# Reading a binder against TsaE, mutation by mutation

The target is tRNA threonylcarbamoyladenosine biosynthesis protein TsaE from Dadabacteria bacterium.

Target sequence: MEHGFLLEVGKPEETMLCGEIMGKLIPRGSIVGLTGDLGAGKTVFAKGLARGLGIEEEPNSPTFVIMSCYEGSVPLFHFDVYRLSGGAEFEDTGYEEFFYGDGISVVEWADKIRDVLPANAVIIDIQSPPQGAEESRTIKVTGEGQWLLSFKNTAEQALLASKR

Starting binder sequence: MSRYRILHRRLAAELRRQMPRADSPRKRKALRAALDHVRASERDGDVSVARDLYDALRRAGSWIIVPVEGDGHSALIRLYAEDFLAGV

Computed backbone of the complex, before any changes:
């Protein structure tokens, strides 16, 4: 059952909170594709995701690293494919081991590898609204499964409590 | 001296180890070019690549996949923290 919904955040801390809530709910083996422009909050969301998975390290995206593994009870495979030309170069990472294993994969700039993303990947599109405050973002979520409805409800409730 | 000089030499050793395992002439050429670049940087005392890898592996906790560039080529290699950072 596919779901699509939109969350509105007013500051980076709320983007991180959304990531954290997702990390607490996301099933093992899931793939999260992050899209949006430079500075939209993809890495902030990934940091939240790691926190929700109980990982103490914070992911970052140094320009030269394609993939980092963060160990925990559920490993997080953090890809940043900005520097790659597309799916063919992505094959050199051996991504199938991670996408089809029991860890969580998060892919920044996922639109560059859309041809290899499985249909069941959760897509998180983070954009600046044209007339919002400078730090405002919309987070469009597309994916499958009942856990994603639980994520939606929990995130909406947490964002309301955050008093944006 | 420094951890970065040790790590820089380990990077060169890993590139050398990967060359006979390369599954294409493209990858072998990229590994050779990356190795030559790393050796030239060592001669110049430039350890910036090793410093960046140290920082990345410390944050990852386990392993990373990185490009190593040289002569217009790029080779993706996997570096494990347990092996690469041993004793540093």
């Amino acid at each position: 059952m596919e779901h699509g919904f939109l969350l509105e955040v007013g500051k980076p801390e709320e983007t991180m909170l959304c990531g954290e809530i997702m990390g607490k709910l996301i099933p093992r083996g899931s793939i999260v594709g992050l899209t949006g422009d430079l500075g939209a909050g993809k890495t902030v969301f990934a940091k939240g995701l790691a926190r929700g998975l109980g990982i103490e390290e914070e992911p970052n995206s140094p320009t030269f690293v394609i993939m980092s593994c963060y160990e925990g009870s559920v490993p997080l495979f953090h890809f940043d494919v900005y520097r790659l030309s597309g799916g063919a170069e992505f094959e050199d990472t051996g991504y199938e081991e991670f996408f089809y294993g029991d860890g969580i994969s998060v892919v920044e700039w996922a639109d560059k590898i859309r041809d290899v993303l499985p249909a069941n990947a959760v897509i998180i599109d983070i954009q600046s609204p044209p007339q919002g405050a400078e730090e405002s973002r919309t987070i469009k979520v597309t994916g499958e499964g009942q856990w994603l409805l639980s994520f939606k409800n929990t995130a909406e409730q947490a964002l309301l409590a955050s008093k944006r | 001296m420094s951890r970065y000089r040790i790590l820089h030499r380990r990077l060169a050793a890993e590139l050398r180890r990967q060359m006979p395992r390369a599954d294409s002439p493209r990858k072998r050429k990229a590994l050779r070019a990356a190795l030559d670049h790393v050796r030239a940087s060592e001669r110049d005392g430039d350890v910036s690549v090793a410093r960046d890898l140290y920082d990345a592996l410390r944050r990852a906790g386990s392993w990373i996949i990185v490009p190593v560039e040289g002569d217009g080529h790029s080779a993706l290699i996997r570096l494990y923290a347990e092996d690469f950072l041993a004793g540093v």

No laboratory binding data support what follows: structures and outcomes alike are computed predictions.

## Arginine 26 to tyrosine, glutamate 69 to leucine

The baseline is the best design so far, at first the starting design. Its Arg26, on helix 2, forms a salt bridge with the target's Asp92, and its Glu69, on strand 1, forms one with the target's Arg83. What happens with the mutations arginine 26 to tyrosine and glutamate 69 to leucine?

The variant is inferior by the score, so the baseline stays. The model no longer places the complex confidently, leaving no new contacts to read. Neither replacement is charged, so losing both salt bridges is a plausible cause.

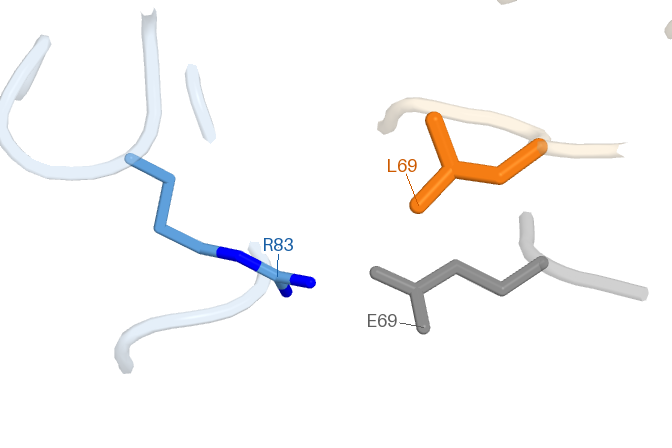
Glutamate 69 to leucine, with the old side chain in gray, the new one in orange and the target's Arg83 in blue. Throughout, dashed lines are the polar contacts of just the one model drawn; some don't hold up in repeat predictions, and the text doesn't count them.

## Alanine 56 to proline, arginine 58 to glycine, isoleucine 65 to arginine

On helix 3, Ala56 rests against the target's Phe64, while Arg58 has no steady target contact. On strand 1, Ile65 pairs through its backbone with the target's Ile66 and Met67, and its side chain packs against Met67 and Thr93. Can the baseline take alanine 56 to proline, arginine 58 to glycine and isoleucine 65 to arginine together?

By the score this variant is inferior, and the baseline is kept. Its binding pose is too uncertain to interpret. One likely problem is arginine 65, which puts a charge where a nonpolar side chain met Met67.

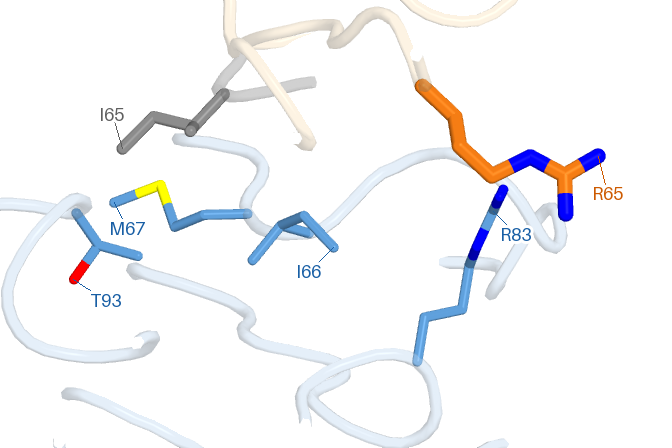
Isoleucine 65 to arginine, laid onto the earlier design's pose, near the target's Ile66, Met67, Arg83 and Thr93.

## Isoleucine 65 to alanine, arginine 78 to lysine

Here Ile65 is cut back to a much smaller side chain, and Arg78, on strand 2, which forms a salt bridge with the target's Glu97, is swapped for another positive residue. Do isoleucine 65 to alanine and arginine 78 to lysine preserve the fit?

The score puts the variant below the baseline: it is inferior, and neither mutation is carried forward. Again the model offers no trustworthy placement. Lysine keeps the positive charge, so the smaller alanine, with less surface to pack on Met67 and Thr93, is the easier suspect, though the pair was not separated.

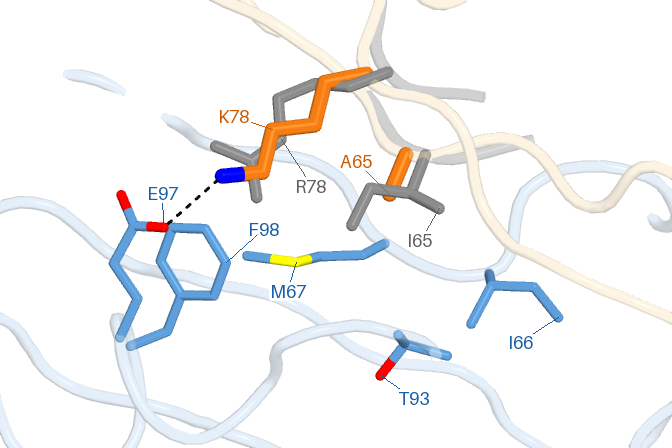
Isoleucine 65 to alanine and arginine 78 to lysine, near the target's Ile66, Met67, Thr93, Glu97 and Phe98.

## Tryptophan 63 to arginine, isoleucine 65 to glutamine

Trp63, on strand 1, packs against the target's Met67, Cys69, Phe77 and Phe98, and its backbone hydrogen-bonds with that of Cys69. Two places along, Ile65 makes the contacts already described. What do tryptophan 63 to arginine and isoleucine 65 to glutamine do to this strand?

Far inferior by the score, the variant leaves the baseline unchanged. No dependable contacts can be read from its model. Both mutations put polar or charged groups where nonpolar ones faced a largely nonpolar surface, which probably explains the loss.

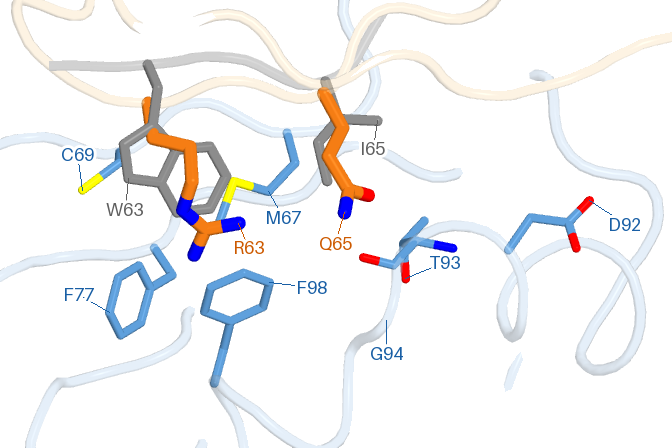
Tryptophan 63 to arginine and isoleucine 65 to glutamine, laid onto the earlier design's pose, near the target's Met67, Cys69, Phe77, Asp92, Thr93, Gly94 and Phe98.

## Tryptophan 63 to arginine, isoleucine 65 to leucine

The same baseline gets the same arginine at position 63, replacing the tryptophan among Met67, Cys69, Phe77 and Phe98, but position 65 stays nonpolar. How do tryptophan 63 to arginine and isoleucine 65 to leucine compare?

This variant is also inferior by the score, though not by the large margin seen with glutamine 65. The baseline stands, and the pose is once more unreliable. Since only position 65 differs between the two variants, leucine appears less costly there than glutamine, as expected if the site prefers a nonpolar side chain.

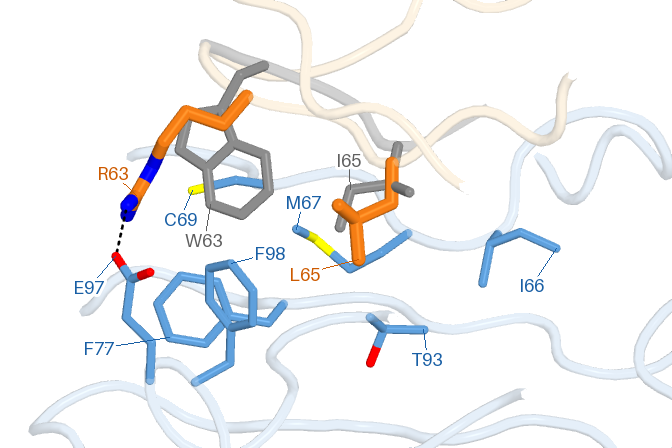
Tryptophan 63 to arginine and isoleucine 65 to leucine, near the target's Ile66, Met67, Cys69, Phe77, Thr93, Glu97 and Phe98.

## Arginine 59 to serine, isoleucine 64 to valine, glutamate 69 to aspartate

In the baseline, Arg59 sits in a loop and only grazes the target's Glu57, Asn60 and Tyr70. Ile64 packs against Val65 and Ser68, and Glu69 holds its salt bridge with Arg83. What follows from arginine 59 to serine, isoleucine 64 to valine and glutamate 69 to aspartate?

The variant is superior by the score and becomes the new baseline. Val64 keeps both of its neighbors, but Asp69 has no steady contact, and Arg26 loses Asp92. In return, the binder's Ser62 hydrogen-bonds with the backbone of Cys69, and Leu76 reaches Thr93. The contacts don't show which mutation helps; they do show that losing those two salt bridges need not spoil a design.

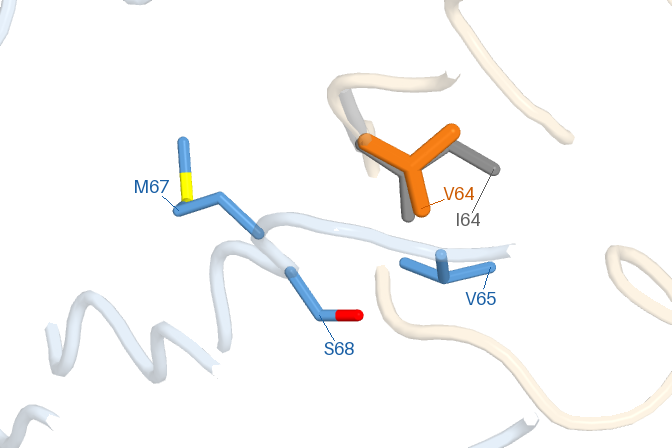
Isoleucine 64 to valine, near the target's Val65, Met67 and Ser68.

## Isoleucine 65 to leucine, proline 67 to arginine

Ile65 still pairs with Ile66 and Met67 and packs on Met67 and Thr93; Pro67, further along strand 1, lies against the target's Phe64 and Ile66. Is the new baseline improved by isoleucine 65 to leucine with proline 67 to arginine?

It is not: the variant is inferior by the score and is set aside. Leu65 repeats every contact of Ile65. Arg67 forms a salt bridge with the target's Glu89 but also lies close to Arg83, and repulsion between those like charges may offset some of the gain.

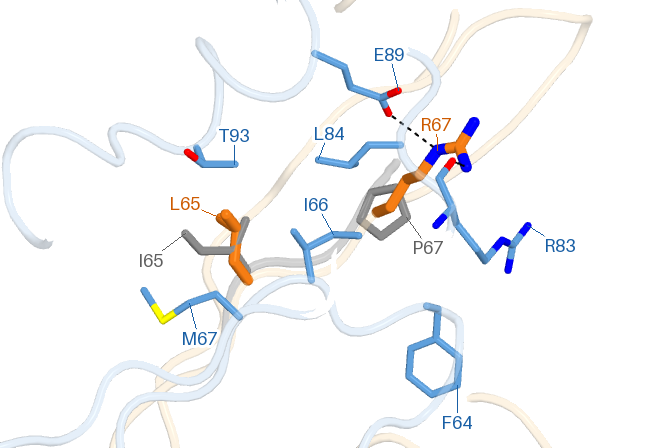
Isoleucine 65 to leucine and proline 67 to arginine, near the target's Phe64, Ile66, Met67, Arg83, Leu84, Glu89 and Thr93.

## Isoleucine 65 to methionine, leucine 76 to isoleucine

Both mutations swap one nonpolar side chain for another. Ile65 touches Met67 and Thr93, and Leu76, on strand 2, touches Asp92 and Thr93. Do isoleucine 65 to methionine and leucine 76 to isoleucine matter?

They do, and the baseline keeps its place, because the variant is inferior by the score. Met65 keeps the old contacts and adds the target's Phe98, while Ile76 loses Thr93 and the binder's Trp63 loses Phe77. These small exchanges don't clearly explain the result.

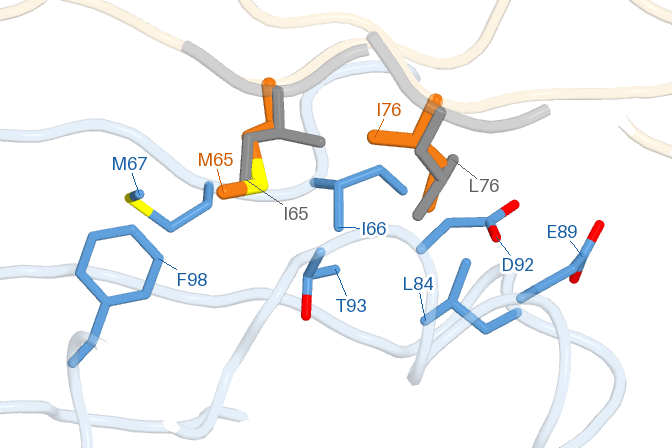
Isoleucine 65 to methionine and leucine 76 to isoleucine, near the target's Ile66, Met67, Leu84, Glu89, Asp92, Thr93 and Phe98.

## Glycine 61 to arginine, proline 67 to arginine

Arginine 67 returns, this time with Ile65 intact. Gly61, in the loop before strand 1, just brushes the target's Ser68, Cys69 and Tyr70, and Pro67 lies on Phe64 and Ile66. What do glycine 61 to arginine and proline 67 to arginine bring?

Superior by the score, this variant becomes the baseline. Arg67 forms a salt bridge with Glu89 and packs on Ile66 and Arg83, while Arg61 only skims Glu57. The attraction between Arg67 and Glu89 probably helps, but it was also present beside leucine 65, so it cannot be the whole story.

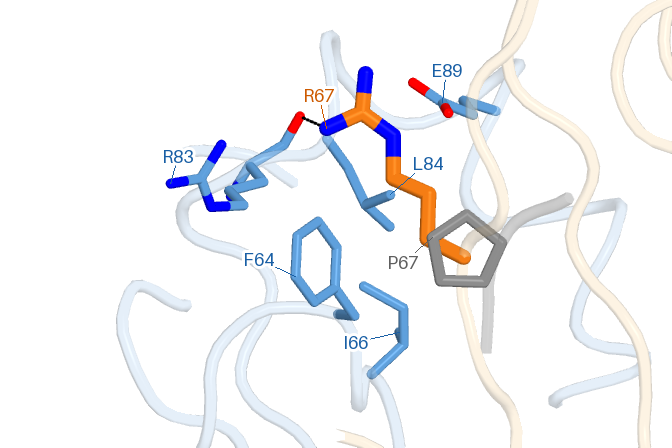
Proline 67 to arginine, near the target's Phe64, Ile66, Arg83, Leu84 and Glu89.

## Leucine 11 to alanine, serine 59 to arginine, isoleucine 65 to glutamine

Leu11, on helix 1, has no steady target contact, and Ser59 barely meets Glu57. Ile65 now packs on Ile66, Met67 and Thr93. What is the effect of leucine 11 to alanine, serine 59 to arginine and isoleucine 65 to glutamine?

The variant is far inferior by the score; the baseline remains. Gln65 keeps the backbone pairing and even hydrogen-bonds to the backbone of Thr93, but it loses Ile66. Arg59 settles on Asn60, and Arg26 loses Asp92. A polar side chain in a mostly nonpolar spot is the likeliest fault, though three mutations came together.

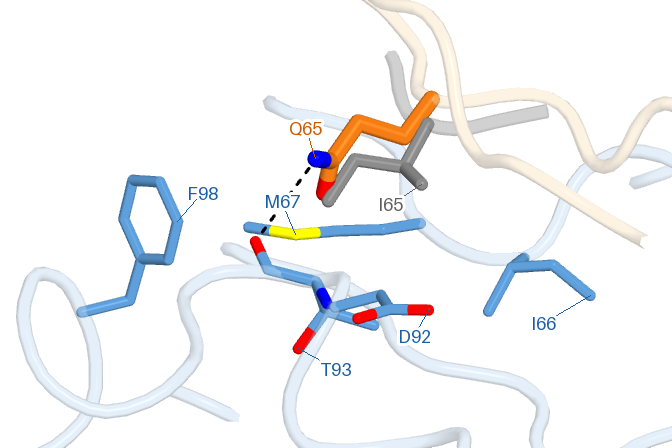
Isoleucine 65 to glutamine, near the target's Ile66, Met67, Asp92, Thr93 and Phe98.

## Serine 62 to asparagine, tryptophan 63 to isoleucine, serine 74 to alanine

In this baseline Ser62 packs on Cys69 and Glu71 and hydrogen-bonds to Glu71. Trp63 keeps only its backbone pairing with Cys69, and Ser74, on strand 2, glances off Glu89. What changes with serine 62 to asparagine, tryptophan 63 to isoleucine and serine 74 to alanine?

Very little: the variant is about equal by the score, and the baseline is retained. Asn62 keeps the hydrogen bond to Glu71, Ile63 keeps the backbone pairing, and Ala74 still grazes Glu89. With the main contacts preserved, a near tie is unsurprising.

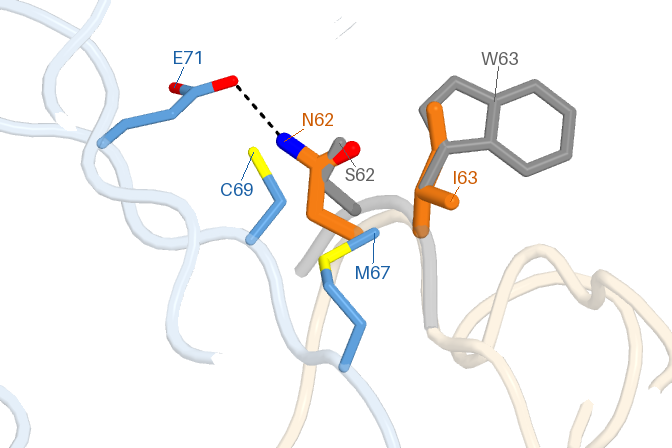
Tryptophan 63 to isoleucine and serine 62 to asparagine, near the target's Met67, Cys69 and Glu71.

## Serine 62 to glutamine, arginine 67 to histidine, leucine 76 to arginine

Ser62 holds Glu71, Arg67 holds Glu89, and Leu76 packs on Leu84, Glu89 and Asp92. Could serine 62 to glutamine, arginine 67 to histidine and leucine 76 to arginine strengthen this edge?

By the score the variant is far inferior, so nothing is carried forward. Gln62 repeats serine's contacts, and Arg76 forms salt bridges with Glu89 and Asp92. His67, however, loses the one with Glu89, and Arg26 loses Asp92. Histidine is often uncharged, which may account for part of the loss; evidently the new salt bridges do not make up for it.

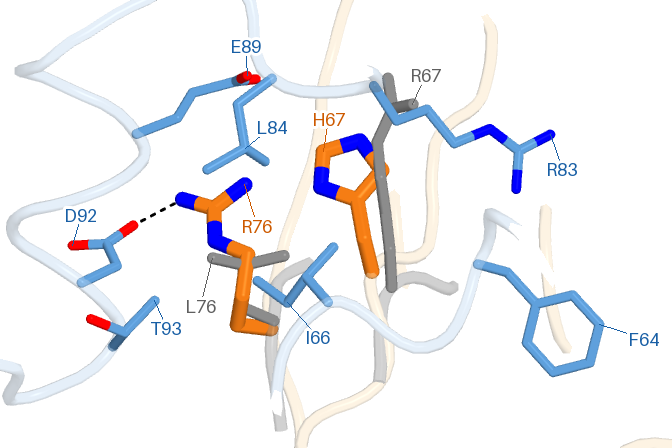
Arginine 67 to histidine and leucine 76 to arginine, near the target's Phe64, Ile66, Arg83, Leu84, Glu89, Asp92 and Thr93.

## Leucine 76 to glutamine, arginine 78 to asparagine

Leu76 lies on Leu84, Glu89 and Asp92. Next to it on strand 2, Arg78 forms a salt bridge with Glu97, packs on Phe98 and hydrogen-bonds to the backbone of Thr93. Can uncharged polar residues serve instead, through leucine 76 to glutamine and arginine 78 to asparagine?

The score says no: the variant is far inferior, and the baseline holds. Gln76 hydrogen-bonds to the backbones of Glu89 and Thr93, but Asn78 has no steady contact. Asparagine is shorter and uncharged, so it probably cannot replace arginine opposite Glu97.

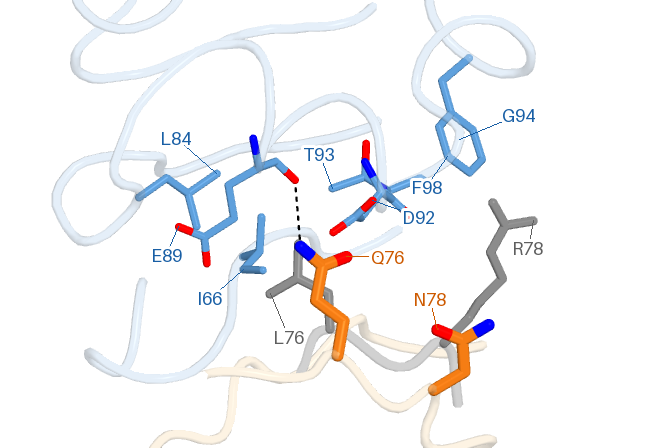
Leucine 76 to glutamine and arginine 78 to asparagine, near the target's Ile66, Leu84, Glu89, Asp92, Thr93, Gly94 and Phe98.

## Valine 49 to phenylalanine, tryptophan 63 to phenylalanine

Val49, on helix 3, has no steady target contact, and Trp63 has only its backbone pairing with Cys69. What do two phenylalanines do here, by valine 49 to phenylalanine and tryptophan 63 to phenylalanine?

This variant is superior by the score and is the baseline from here on. Phe49 packs on the target's Phe64. Phe63 keeps the backbone pairing and packs on Met67, Cys69 and Phe98. The added nonpolar, aromatic contact is a reasonable explanation, though the two mutations were not tested apart.

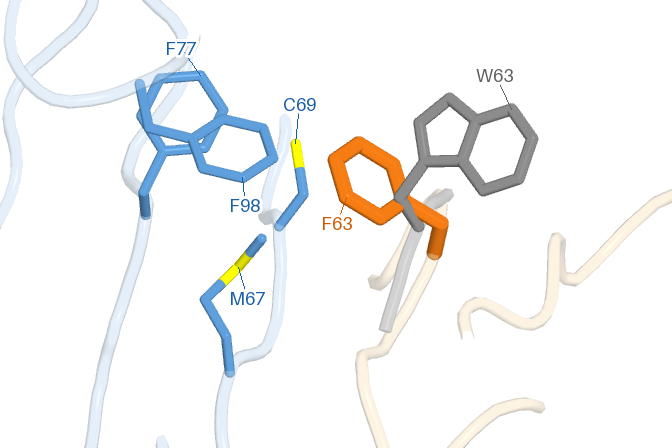
Tryptophan 63 to phenylalanine, near the target's Met67, Cys69, Phe77 and Phe98.

## Arginine 61 to aspartate, valine 66 to methionine

Arg61 has become busy: it hydrogen-bonds to Asn60, Ser68 and Tyr70 and packs on the latter two. Val66, on strand 1, packs on Phe64 and Val65. What if arginine 61 to aspartate reverses the charge while valine 66 to methionine lengthens the side chain?

The result is far inferior by the score, and the baseline survives. Asp61 loses all those hydrogen bonds and sits near Glu57, while Met66 keeps only Phe64. Repulsion between the negative charges of Asp61 and Glu57 is a likely contributor.

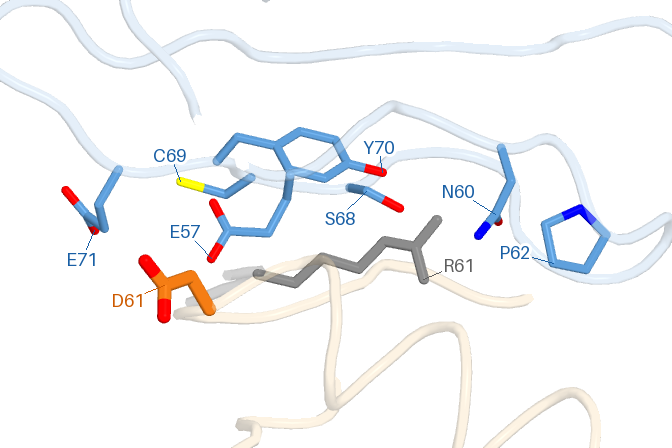
Arginine 61 to aspartate, near the target's Glu57, Asn60, Pro62, Ser68, Cys69, Tyr70 and Glu71.

## Valine 64 to isoleucine, valine 66 to isoleucine

These two strand 1 valines face the target's Val65, shared by both, with Ser68 beside Val64 and Phe64 beside Val66. Does slightly more bulk help, through valine 64 to isoleucine and valine 66 to isoleucine?

The baseline again comes out ahead, the variant being inferior by the score. Both isoleucines keep exactly the contacts of the valines. The differences lie elsewhere: Arg26 loses Asp92, and Ser62 loses its hydrogen bond to Glu71. The extra size may shift the fit slightly, but the contacts don't prove it.

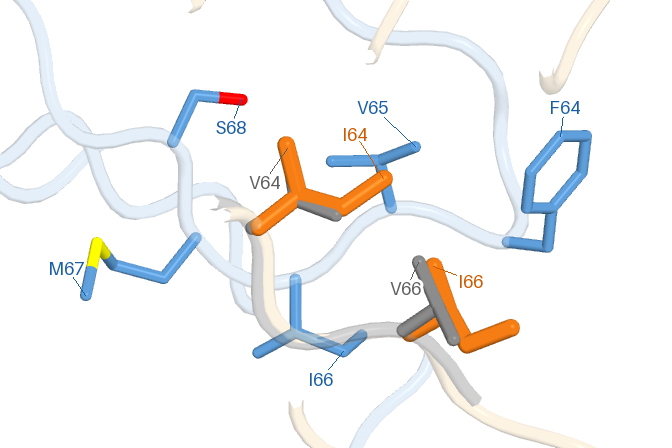
Valine 64 to isoleucine and valine 66 to isoleucine, near the target's Phe64, Val65, Ile66, Met67 and Ser68.

## Arginine 61 to histidine, isoleucine 65 to valine

Arg61 still serves Asn60, Ser68 and Tyr70, and Ile65 now packs on Phe98 as well as Met67 and Thr93. Are the smaller side chains of arginine 61 to histidine and isoleucine 65 to valine enough?

Inferior by the score, the variant does not displace the baseline. His61 keeps a hydrogen bond to Tyr70 but loses those to Asn60 and Ser68; Val65 keeps its backbone pairing but loses Phe98. Reduced size, and so reduced contact, fits both changes.

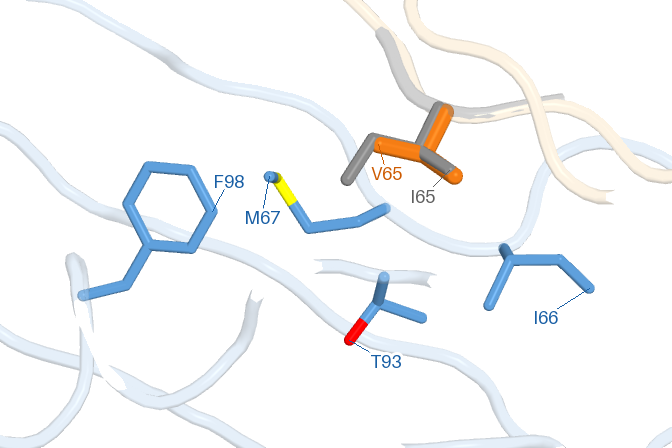
Isoleucine 65 to valine, near the target's Ile66, Met67, Thr93 and Phe98.

## Aspartate 52 to proline, arginine 61 to glutamate, arginine 67 to histidine

Asp52, on helix 3, packs on Phe64; Arg61 makes its hydrogen bonds; Arg67 forms its salt bridge with Glu89. How does the baseline respond to aspartate 52 to proline, arginine 61 to glutamate and arginine 67 to histidine?

The variant is far inferior by the score, and the baseline is unchanged. Pro52 touches Pro62 and Phe64, and His67 hydrogen-bonds to Arg83 and Glu89. Glu61 loses arginine's contacts and lies near Glu57, where like charges probably repel, much as with aspartate.

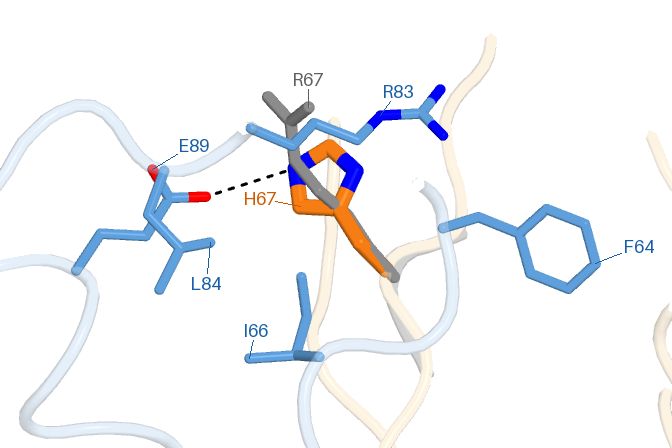
Arginine 67 to histidine, near the target's Phe64, Ile66, Arg83, Leu84 and Glu89.

## The best design

The overall best is the variant that brought in Phe49 and Phe63, which also carries Ser59, Arg61, Val64, Arg67 and Asp69. It is far superior to the starting design by the score, and its modelled interface is confident.

Final binder sequence: MSRYRILHRRLAAELRRQMPRADSPRKRKALRAALDHVRASERDGDVSFARDLYDALRSARSFVIVRVDGDGHSALIRLYAEDFLAGV

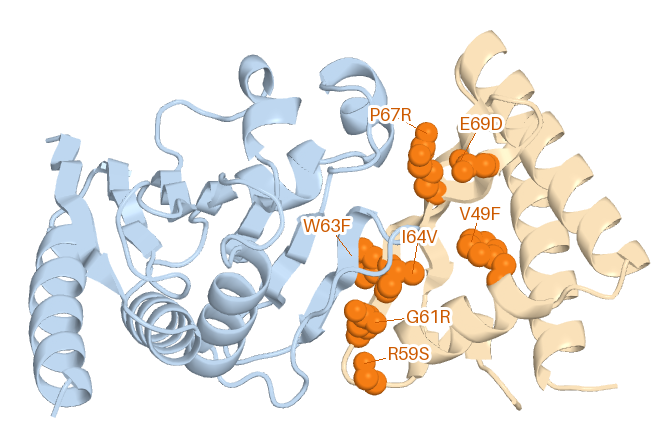
The whole final complex, with the target in pale blue, the binder in pale orange and the side chains that differ from the start as orange spheres.

## What this target wants from a binder

The predictions favor a nonpolar strand 1 paired with the target's strand. Position 65 matters most clearly: every replacement of isoleucine there appeared in an inferior variant, and the two with glutamine were far inferior, though each had companion mutations. Position 63 suits phenylalanine beside Met67, Cys69 and Phe98; isoleucine appeared in a near tie, arginine only in losses. Valine is the safer choice at 64 and 66.

On helix 3, nonpolar side chains at 49, 53 and 56 suit the target's Phe64.

Around this core, positive charge is favored opposite acidic residues: arginine 78 for Glu97, arginine 67 for Glu89, and arginine 26 with lysine 27 for Asp92, although the Arg26 contact comes and goes. Arginine 61 earns its place mainly through hydrogen bonds to Asn60, Ser68 and Tyr70. At 62, a small polar residue can hold Glu71.

What to avoid is negative charge at 61, near Glu57, and polar or charged side chains at 65. Histidine at 67 and polar replacements of leucine 76 also came with large losses, but always in company, so those warnings are more tentative.